# Editing a minibinder against PilZ

The target was the pilus assembly protein PilZ from Hyphomicrobiales, possibly a single domain of it.

Target sequence: MENRQHLRKRTFLGAKIVLDGGHSVFDCVVRDLSEAGARLKVQNVVSVPETFKLQISDGRTYKATVKWRRIDAVGVSFSED

Starting binder sequence: SERYFRILRRHGLGEAVRIFRRAMDEAELEELFDAIVNKGLSAEEIARKFPINDPNIFRMLESMIRVLQAQ

Predicted starting complex, target first:
Amino acid sequence: MENRQHLRKRTFLGAKIVLDGGHSVFDCVVRDLSEAGARLKVQNVVSVPETFKLQISDGRTYKATVKWRRIDAVGVSFSED
Amino acid sequence: SERYFRILRRHGLGEAVRIFRRAMDEAELEELFDAIVNKGLSAEEIARKFPINDPNIFRMLESMIRVLQAQ
Repeated sequence: MENRQHLRKRTFLGAKIVLDGGHSVFDCVVRDLSEAGARLKVQNVVSVPETFKLQISDGRTYKATVKWRRIDAVGVSFSED
Repeated sequence: SERYFRILRRHGLGEAVRIFRRAMDEAELEELFDAIVNKGLSAEEIARKFPINDPNIFRMLESMIRVLQAQ
């Protein structure tokens, strides 16, 4: 069993929140990243849907689900595949 | 930090201001501006500290450094 899913690494990575097969794309910045989730800094939290694809500038892609929302940030969990 | 953001916006760096203000809390911004203005660190040195490995964000950092160190 892998127990590193909550190990958070501080990051400063550009990323895109991608919806509906690319019909809507929002920029964000990833500030905390683990195998299980991330904290995303976003301009408009209200526009971020409950589920979306996260494309990180280094090529990593995740299916993300919102776990919490703040005024300028969202916490997400990643699906395992 | 508002003084530096005002200078940056006047020099056409509004997008960089938006990104860095959104991404960093006040303590991080104070550390960033101290590194640029008081310690005179290079973009590479600063990028190692945060870390910044996104090429577009790195170019924004370079531009911010040029403007602020010219003041």

Every structure and binding effect described here was predicted by computation, not measured.

## The binder's loops and helix 4

The first step changed the binder's methionine 24 to tyrosine and proline 51 to lysine, and predicted affinity fell. Both residues sat in loops: Met24 had rested against the target's Phe12, while Pro51 had only grazed target residues Arg10, Thr11 and Phe12. The model could not place the variant reliably, and the starting design remained the current lead.

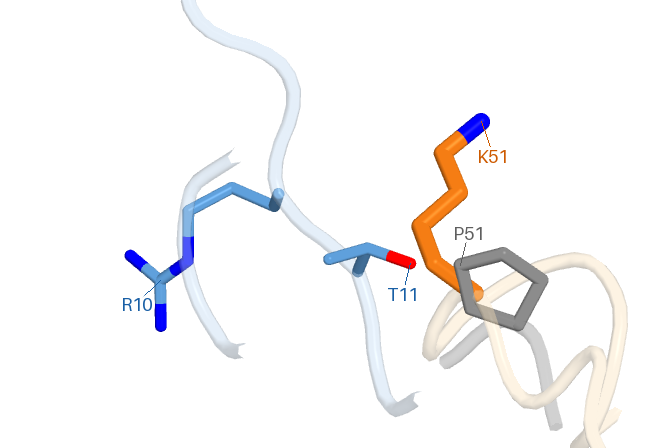
Proline 51 to lysine, with the old side chain in gray, the new one in orange and the target's Arg10 and Thr11 in blue. The close-ups each come from a single predicted structure, whose polar contacts are dashed; some don't hold up in repeat predictions, and the text doesn't count them.

Next, methionine 24 to tyrosine came with phenylalanine 50 to leucine. Computed binding went down. Phe50, in helix 4, had made no lasting contact with the target, and the new binding geometry was uncertain. The shared edit suggested that a rigid ring fitted beside the target's Phe12 less well than flexible methionine, though it was never tested alone.

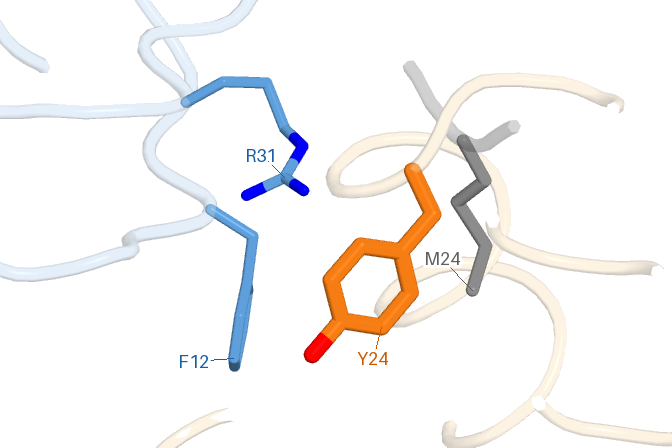
Methionine 24 to tyrosine, beside the target's Phe12 and Arg31.

Changing phenylalanine 50 to tyrosine and asparagine 53 to threonine made the modelled interaction stronger. The binder's Tyr50 and Lys49 both gained backbone hydrogen bonds to the target's Arg10. Loop residue 53, which had brushed the target's Phe12 and Leu13, now brushed only Leu13. The new bonds used the binder's main chain, so any help from the tyrosine hydroxyl was probably indirect. Both edits were carried forward.

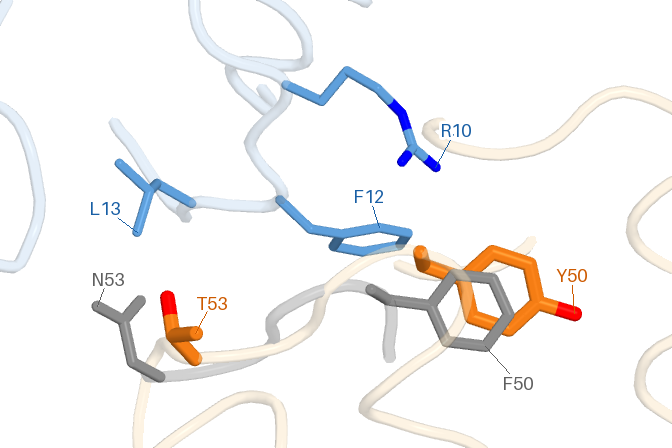
Phenylalanine 50 to tyrosine and asparagine 53 to threonine, with the target's Arg10, Phe12 and Leu13.

## Around the target's Phe12 and Arg31

With alanine 23 to glutamine and lysine 49 to aspartate, predicted affinity fell sharply. Ala23, in helix 2, had nestled against the target's Phe12 and Val29 while its backbone hydrogen-bonded to Arg31. Lys49 had bonded through its backbone to the target's Arg10. No dependable arrangement emerged, but glutamine may have been too long for alanine's space.

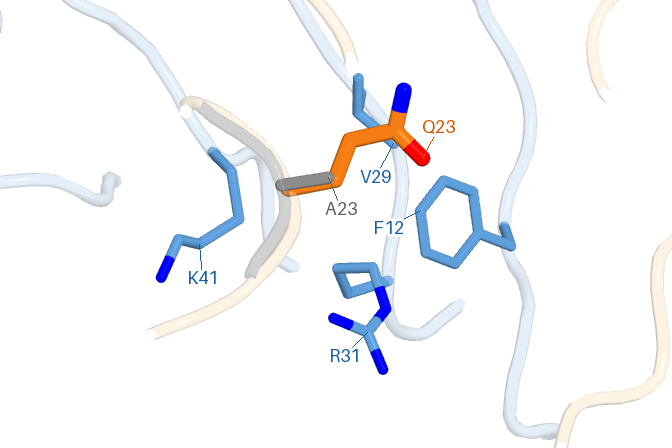
Alanine 23 to glutamine, overlaid on the earlier pose with the target's Phe12, Val29, Arg31 and Lys41.

The following step took tyrosine 50 to asparagine and isoleucine 57 to valine. By the model, this design was much less likely to bind. Tyr50 had bonded to the target's Arg10, and Ile57, in helix 5, had leaned on its Phe12 and Leu13. Both edits removed nonpolar bulk, which may have loosened the packing, although the variant's placement was too uncertain to tell.

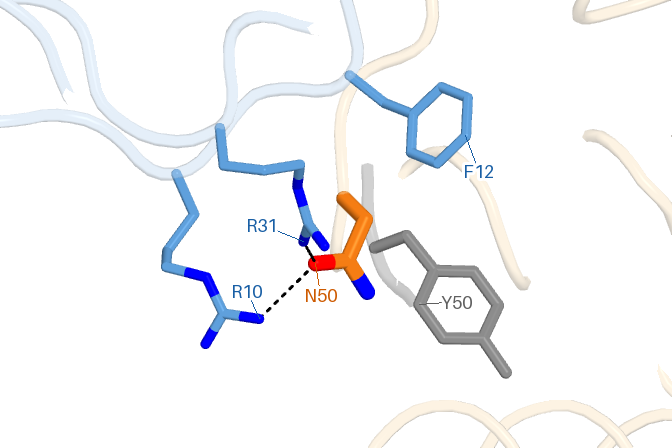
Tyrosine 50 to asparagine, near the target's Arg10, Phe12 and Arg31.

Then came alanine 23 to tryptophan and aspartate 54 to leucine, and computed binding went far down. From its loop, Asp54 had lain against the target's Leu13 and hydrogen-bonded to Ser57 and the backbone of Gly14. A leucine side chain cannot make those bonds, and tryptophan probably crowded position 23. Either could explain why the model found no convincing complex.

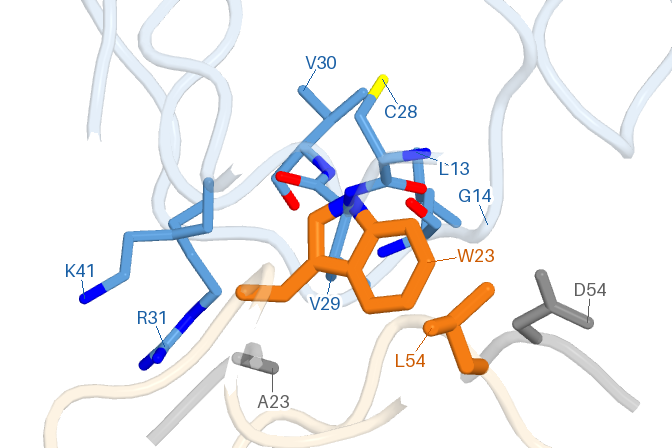
Alanine 23 to tryptophan and aspartate 54 to leucine, overlaid on the earlier pose near target residues including Leu13, Gly14, Val29 and Arg31.

Glutamate 28 to tryptophan, paired with lysine 49 to methionine, left the modelled interaction much weaker. Glu28, in helix 3, had formed a salt bridge with the target's Arg31, which uncharged tryptophan could not replace. Methionine could in principle have kept the backbone bond to the target's Arg10, but the new contacts were unresolved.

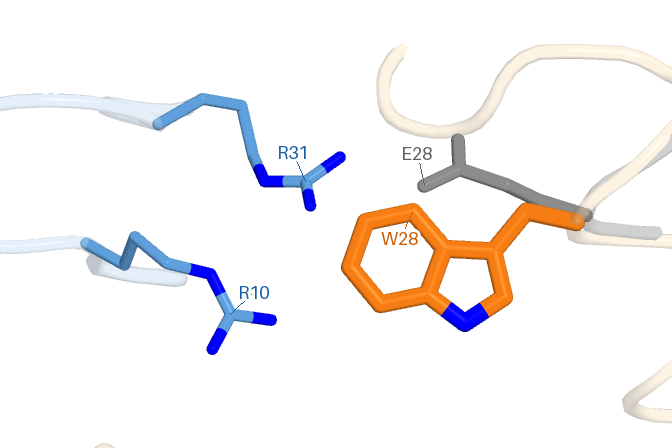
Glutamate 28 to tryptophan, laid onto the earlier pose with the target's Arg10 and Arg31.

When the edits were arginine 22 to aspartate and glutamate 28 to arginine, predicted affinity dropped steeply. Arg22, in helix 2, had pressed against the target's Lys41 and Val42. Both edits reversed a charge, and Arg28 would be expected to repel the target's Arg31, although there was no trustworthy structure to confirm it.

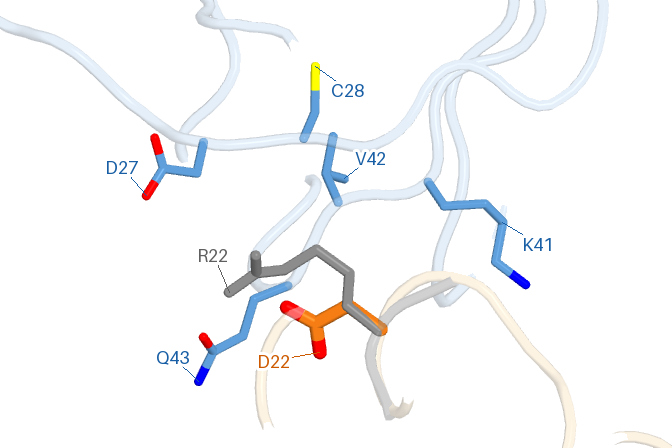
Arginine 22 to aspartate, laid onto the earlier pose near target residues including Asp27, Lys41 and Val42.

Arginine 22 to lysine and isoleucine 52 to serine made binding far less likely, by the model, which could not settle on a pose. Lysine preserved the positive charge, whereas small, polar serine replaced a loop side chain that had covered part of the target's Phe12. Losing that hydrophobic cover was a plausible cause, but the edits were not separated.

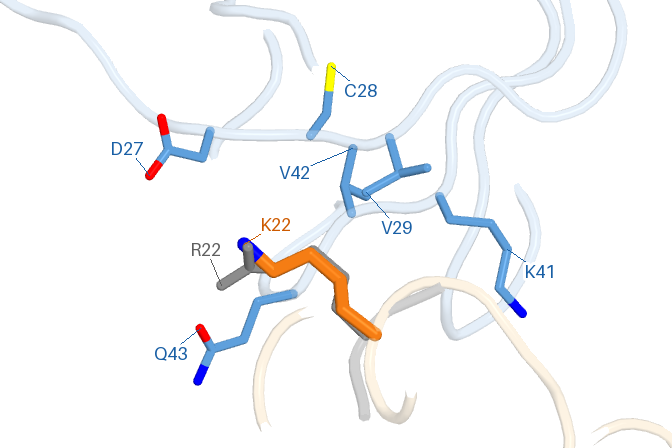
Arginine 22 to lysine, among target residues including Asp27, Lys41 and Val42.

Another step combined arginine 22 to methionine with alanine 23 to glutamine. Computed binding went down a long way. The original pair had spanned the target's Phe12, Val29, Lys41 and Val42; where the replacements sat was unclear. Glutamine 23 had now accompanied a large loss twice, consistent with a shortage of room.

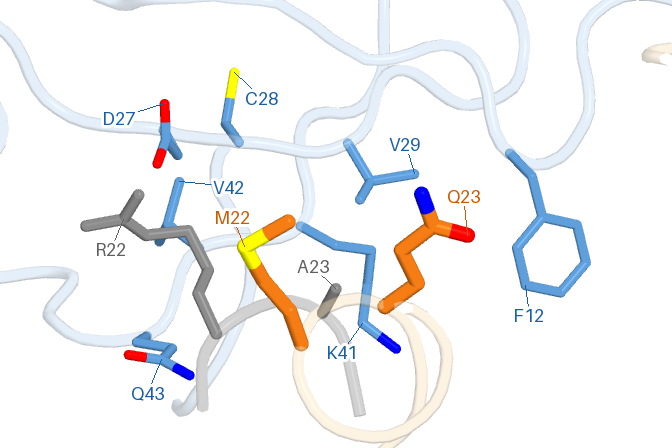
Arginine 22 to methionine and alanine 23 to glutamine, near target residues including Phe12, Val29 and Val42.

## The binder's helices 3 and 4

After glutamate 28 to tryptophan and lysine 49 to tyrosine, the modelled interaction got far weaker. The binder again lacked the carboxylate that had paired with the target's Arg31. With no reliable docking, the fate of the backbone bond from position 49 to the target's Arg10 was unknown.

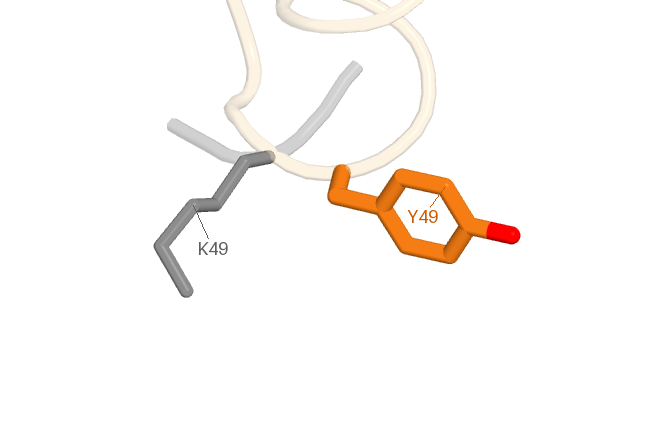
Lysine 49 to tyrosine, superimposed on the earlier pose, with no target residue close enough to draw.

Lysine 49 to tyrosine was then joined by tyrosine 50 to aspartate, and predicted affinity fell. Both backbone bonds to the target's Arg10 disappeared, and Tyr49 made no steady contact. Yet Asp50 formed salt bridges with the target's Arg10 and Arg31, and the binder's Asp54 gained a main-chain hydrogen bond with the target's Phe12. These gains apparently did not repay the losses.

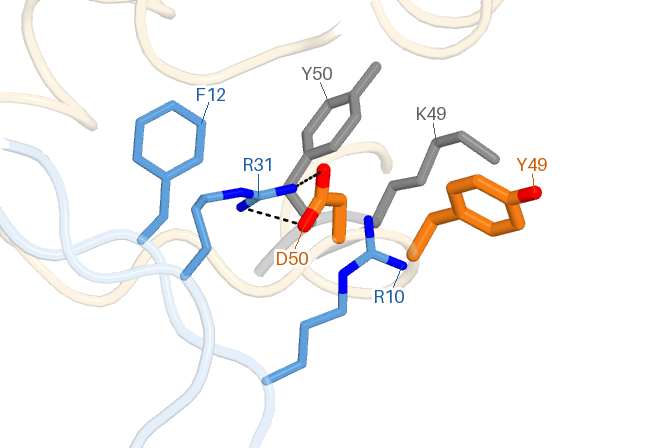
Lysine 49 to tyrosine and tyrosine 50 to aspartate, with the target's Arg10, Phe12 and Arg31.

Isoleucine 19 to valine with glutamate 28 to tryptophan sent computed binding sharply down. Ile19, in helix 2, had only skimmed the target's Val29, and the variant could not be positioned with confidence. Trp28 had now fared badly with three different partners, which pointed toward the missing salt bridge or the added bulk.

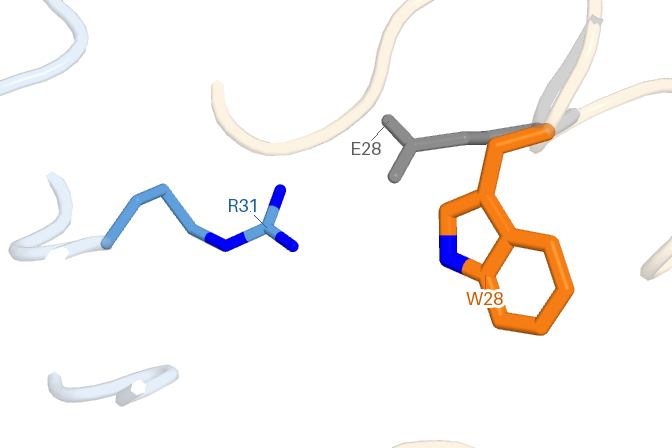
Glutamate 28 to tryptophan, superimposed on the earlier pose beside the target's Arg31.

## The binder's helix 2 and the loops by the target's Phe12

The next edits were methionine 24 to tyrosine and isoleucine 52 to tryptophan. The design became much less likely to bind, by the model. Both original side chains had fitted against the target's Phe12. Larger aromatic rings may have overfilled that space, though no clear pose was available to show it.

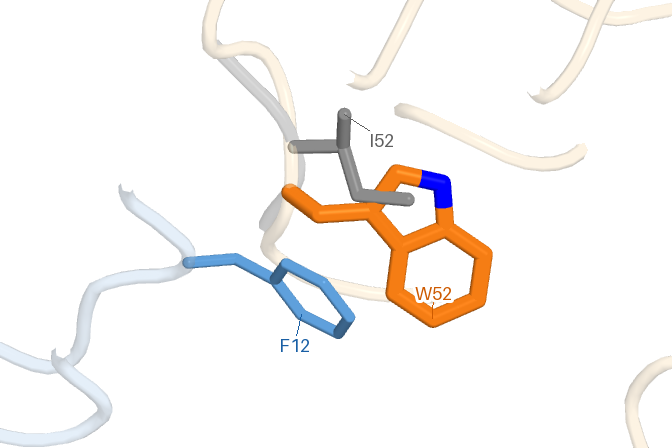
Isoleucine 52 to tryptophan, overlaid on the earlier pose beside the target's Phe12.

With isoleucine 19 to threonine and alanine 23 to glycine, predicted affinity rose sharply. Thr19 lightly touched the target's Phe12 and Val29. Gly23 gave up alanine's packing against those residues but kept the backbone bond to the target's Arg31. Meanwhile the binder's Arg22 left the target's Lys41 for Asp27 and Cys28, retaining Val42. Trimming the side chains may have let helix 2 seat more comfortably, though neither edit could be credited alone. This design became the current lead.

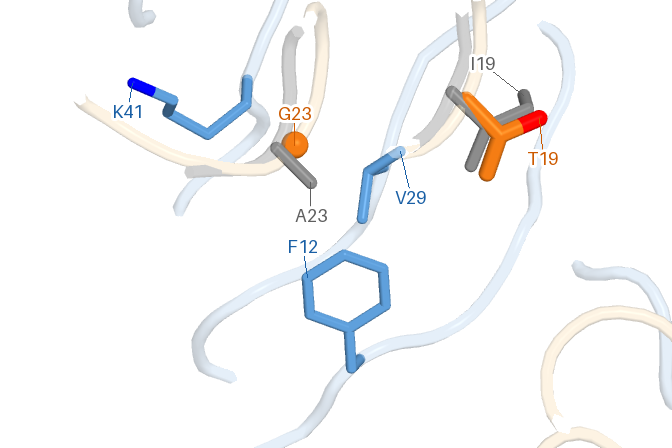
Isoleucine 19 to threonine and alanine 23 to glycine, with the target's Phe12, Val29 and Lys41.

On that lead, methionine 24 to arginine and proline 51 to asparagine greatly weakened the modelled interaction. Pro51 had by now settled against the target's Arg10 and Thr11, with a backbone-to-backbone hydrogen bond to Phe12. The variant's contacts were uncertain, but a positive charge at position 24 probably suited the target's Phe12 and nearby Arg31 poorly.

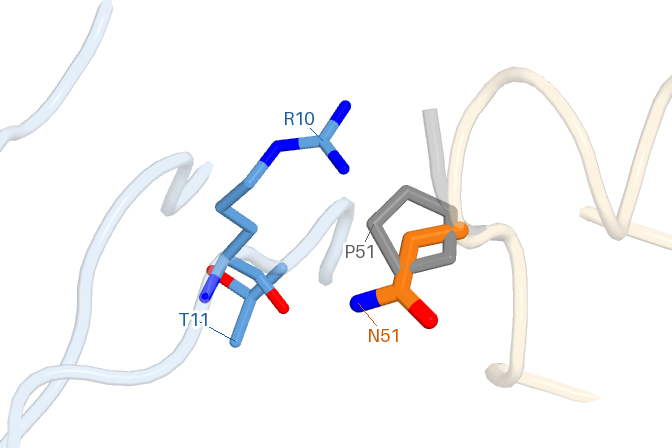
Proline 51 to asparagine, laid onto the earlier pose with the target's Arg10 and Thr11.

Glycine 23 to tyrosine and lysine 49 to glutamate followed, and computed binding went down steeply. These positions had made backbone bonds to the target's Arg31 and Arg10, respectively. The model offered no firm placement, but every enlargement of residue 23 had come with a large loss, again suggesting crowding.

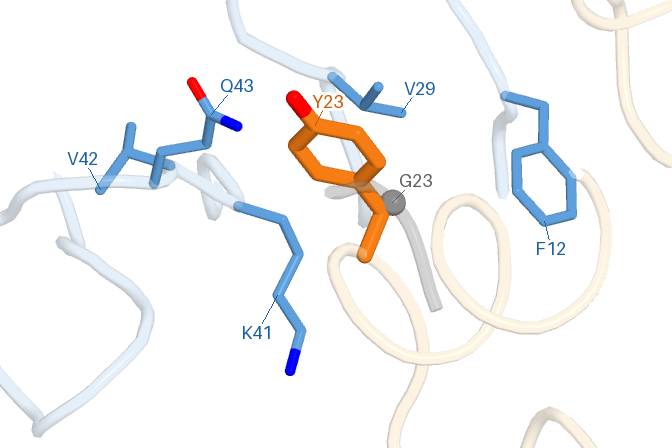
Glycine 23 to tyrosine, among target residues including Phe12, Val29 and Lys41.

Arginine 22 to isoleucine and proline 51 to histidine made the design more likely to bind, by the model. Ile22 lay against the target's Cys28, Val29 and Val42, a nonpolar patch suited to a branched hydrocarbon. The target's Asp27, previously touched by Arg22, gained a salt bridge with the binder's Arg18. His51 kept proline's contacts, while Lys49 and Tyr50 lost their bonds to the target's Arg10, which were evidently dispensable here. Both edits entered the current lead.

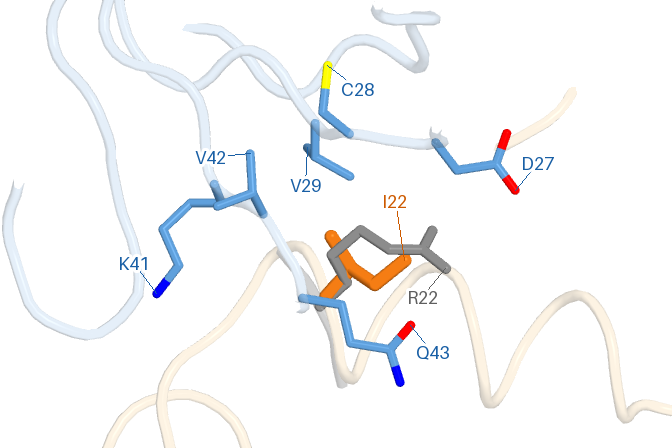
Arginine 22 to isoleucine, among target residues including Asp27, Cys28, Val29 and Val42.

Changing glutamate 28 to glutamine and histidine 51 to glutamine lowered predicted affinity. Gln51 preserved the packing against the target's Arg10 and Thr11 and the backbone bond with Phe12. Gln28, similar to glutamate in size but neutral, kept only a glancing contact with the target's Arg31. The lost salt bridge was therefore the likelier cause, and neither edit was kept.

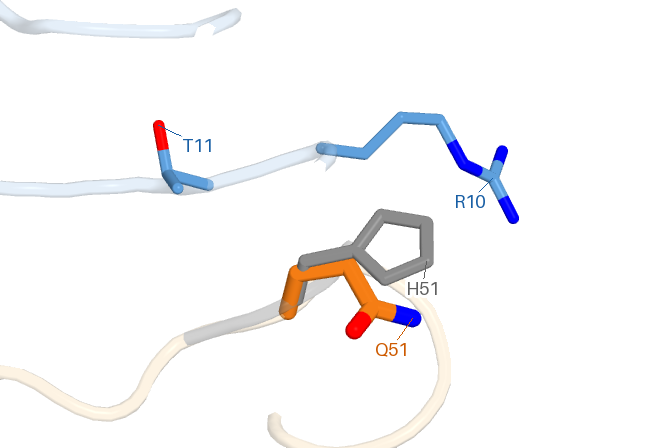
Histidine 51 to glutamine, beside the target's Arg10 and Thr11.

## The whole interface

The best design overall carried Thr19, Ile22, Gly23, Tyr50, His51 and Thr53. Its interface was modelled with confidence, and its computed binding was far above that of the start.

Final sequence: SERYFRILRRHGLGEAVRTFRIGMDEAELEELFDAIVNKGLSAEEIARKYHITDPNIFRMLESMIRVLQAQ

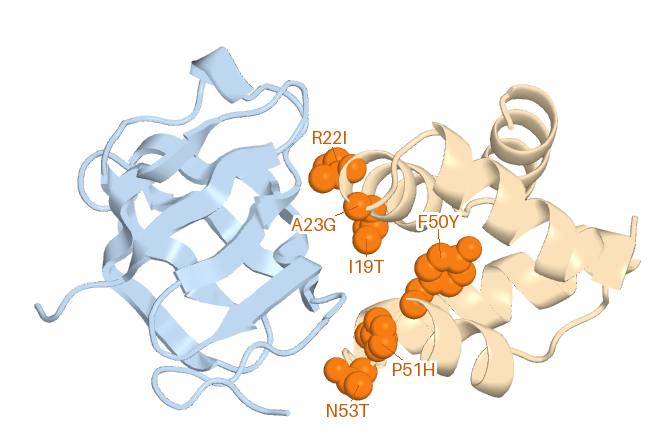
The final complex, with the target in pale blue, the binder in pale orange and side chains that differ from the start as orange spheres.

So what did this target want from a binder? The predictions favored a hydrophobic cluster around the target's Phe12, supplied by the binder's Phe20, Met24, Ile52 and Ile57. On helix 2 they favored glycine at 23, with its backbone bonded to the target's Arg31, and isoleucine at 22 against the target's Cys28, Val29 and Val42.

Around that core they favored matched polar groups: the binder's acidic Glu28 opposite the target's Arg31, its basic Arg18 opposite Asp27, and its Asp54 hydrogen-bonded to Gly14 and Ser57. Binder position 51 paired its backbone with that of the target's Phe12, whether it held proline, histidine or glutamine.

Because edits always came in pairs, the cautions remained inferences. The predictions disfavored bulk at binder position 23, loss of the negative charge at 28, large rings or polar replacements at 24 and 52, and possibly a nonpolar side chain at 54.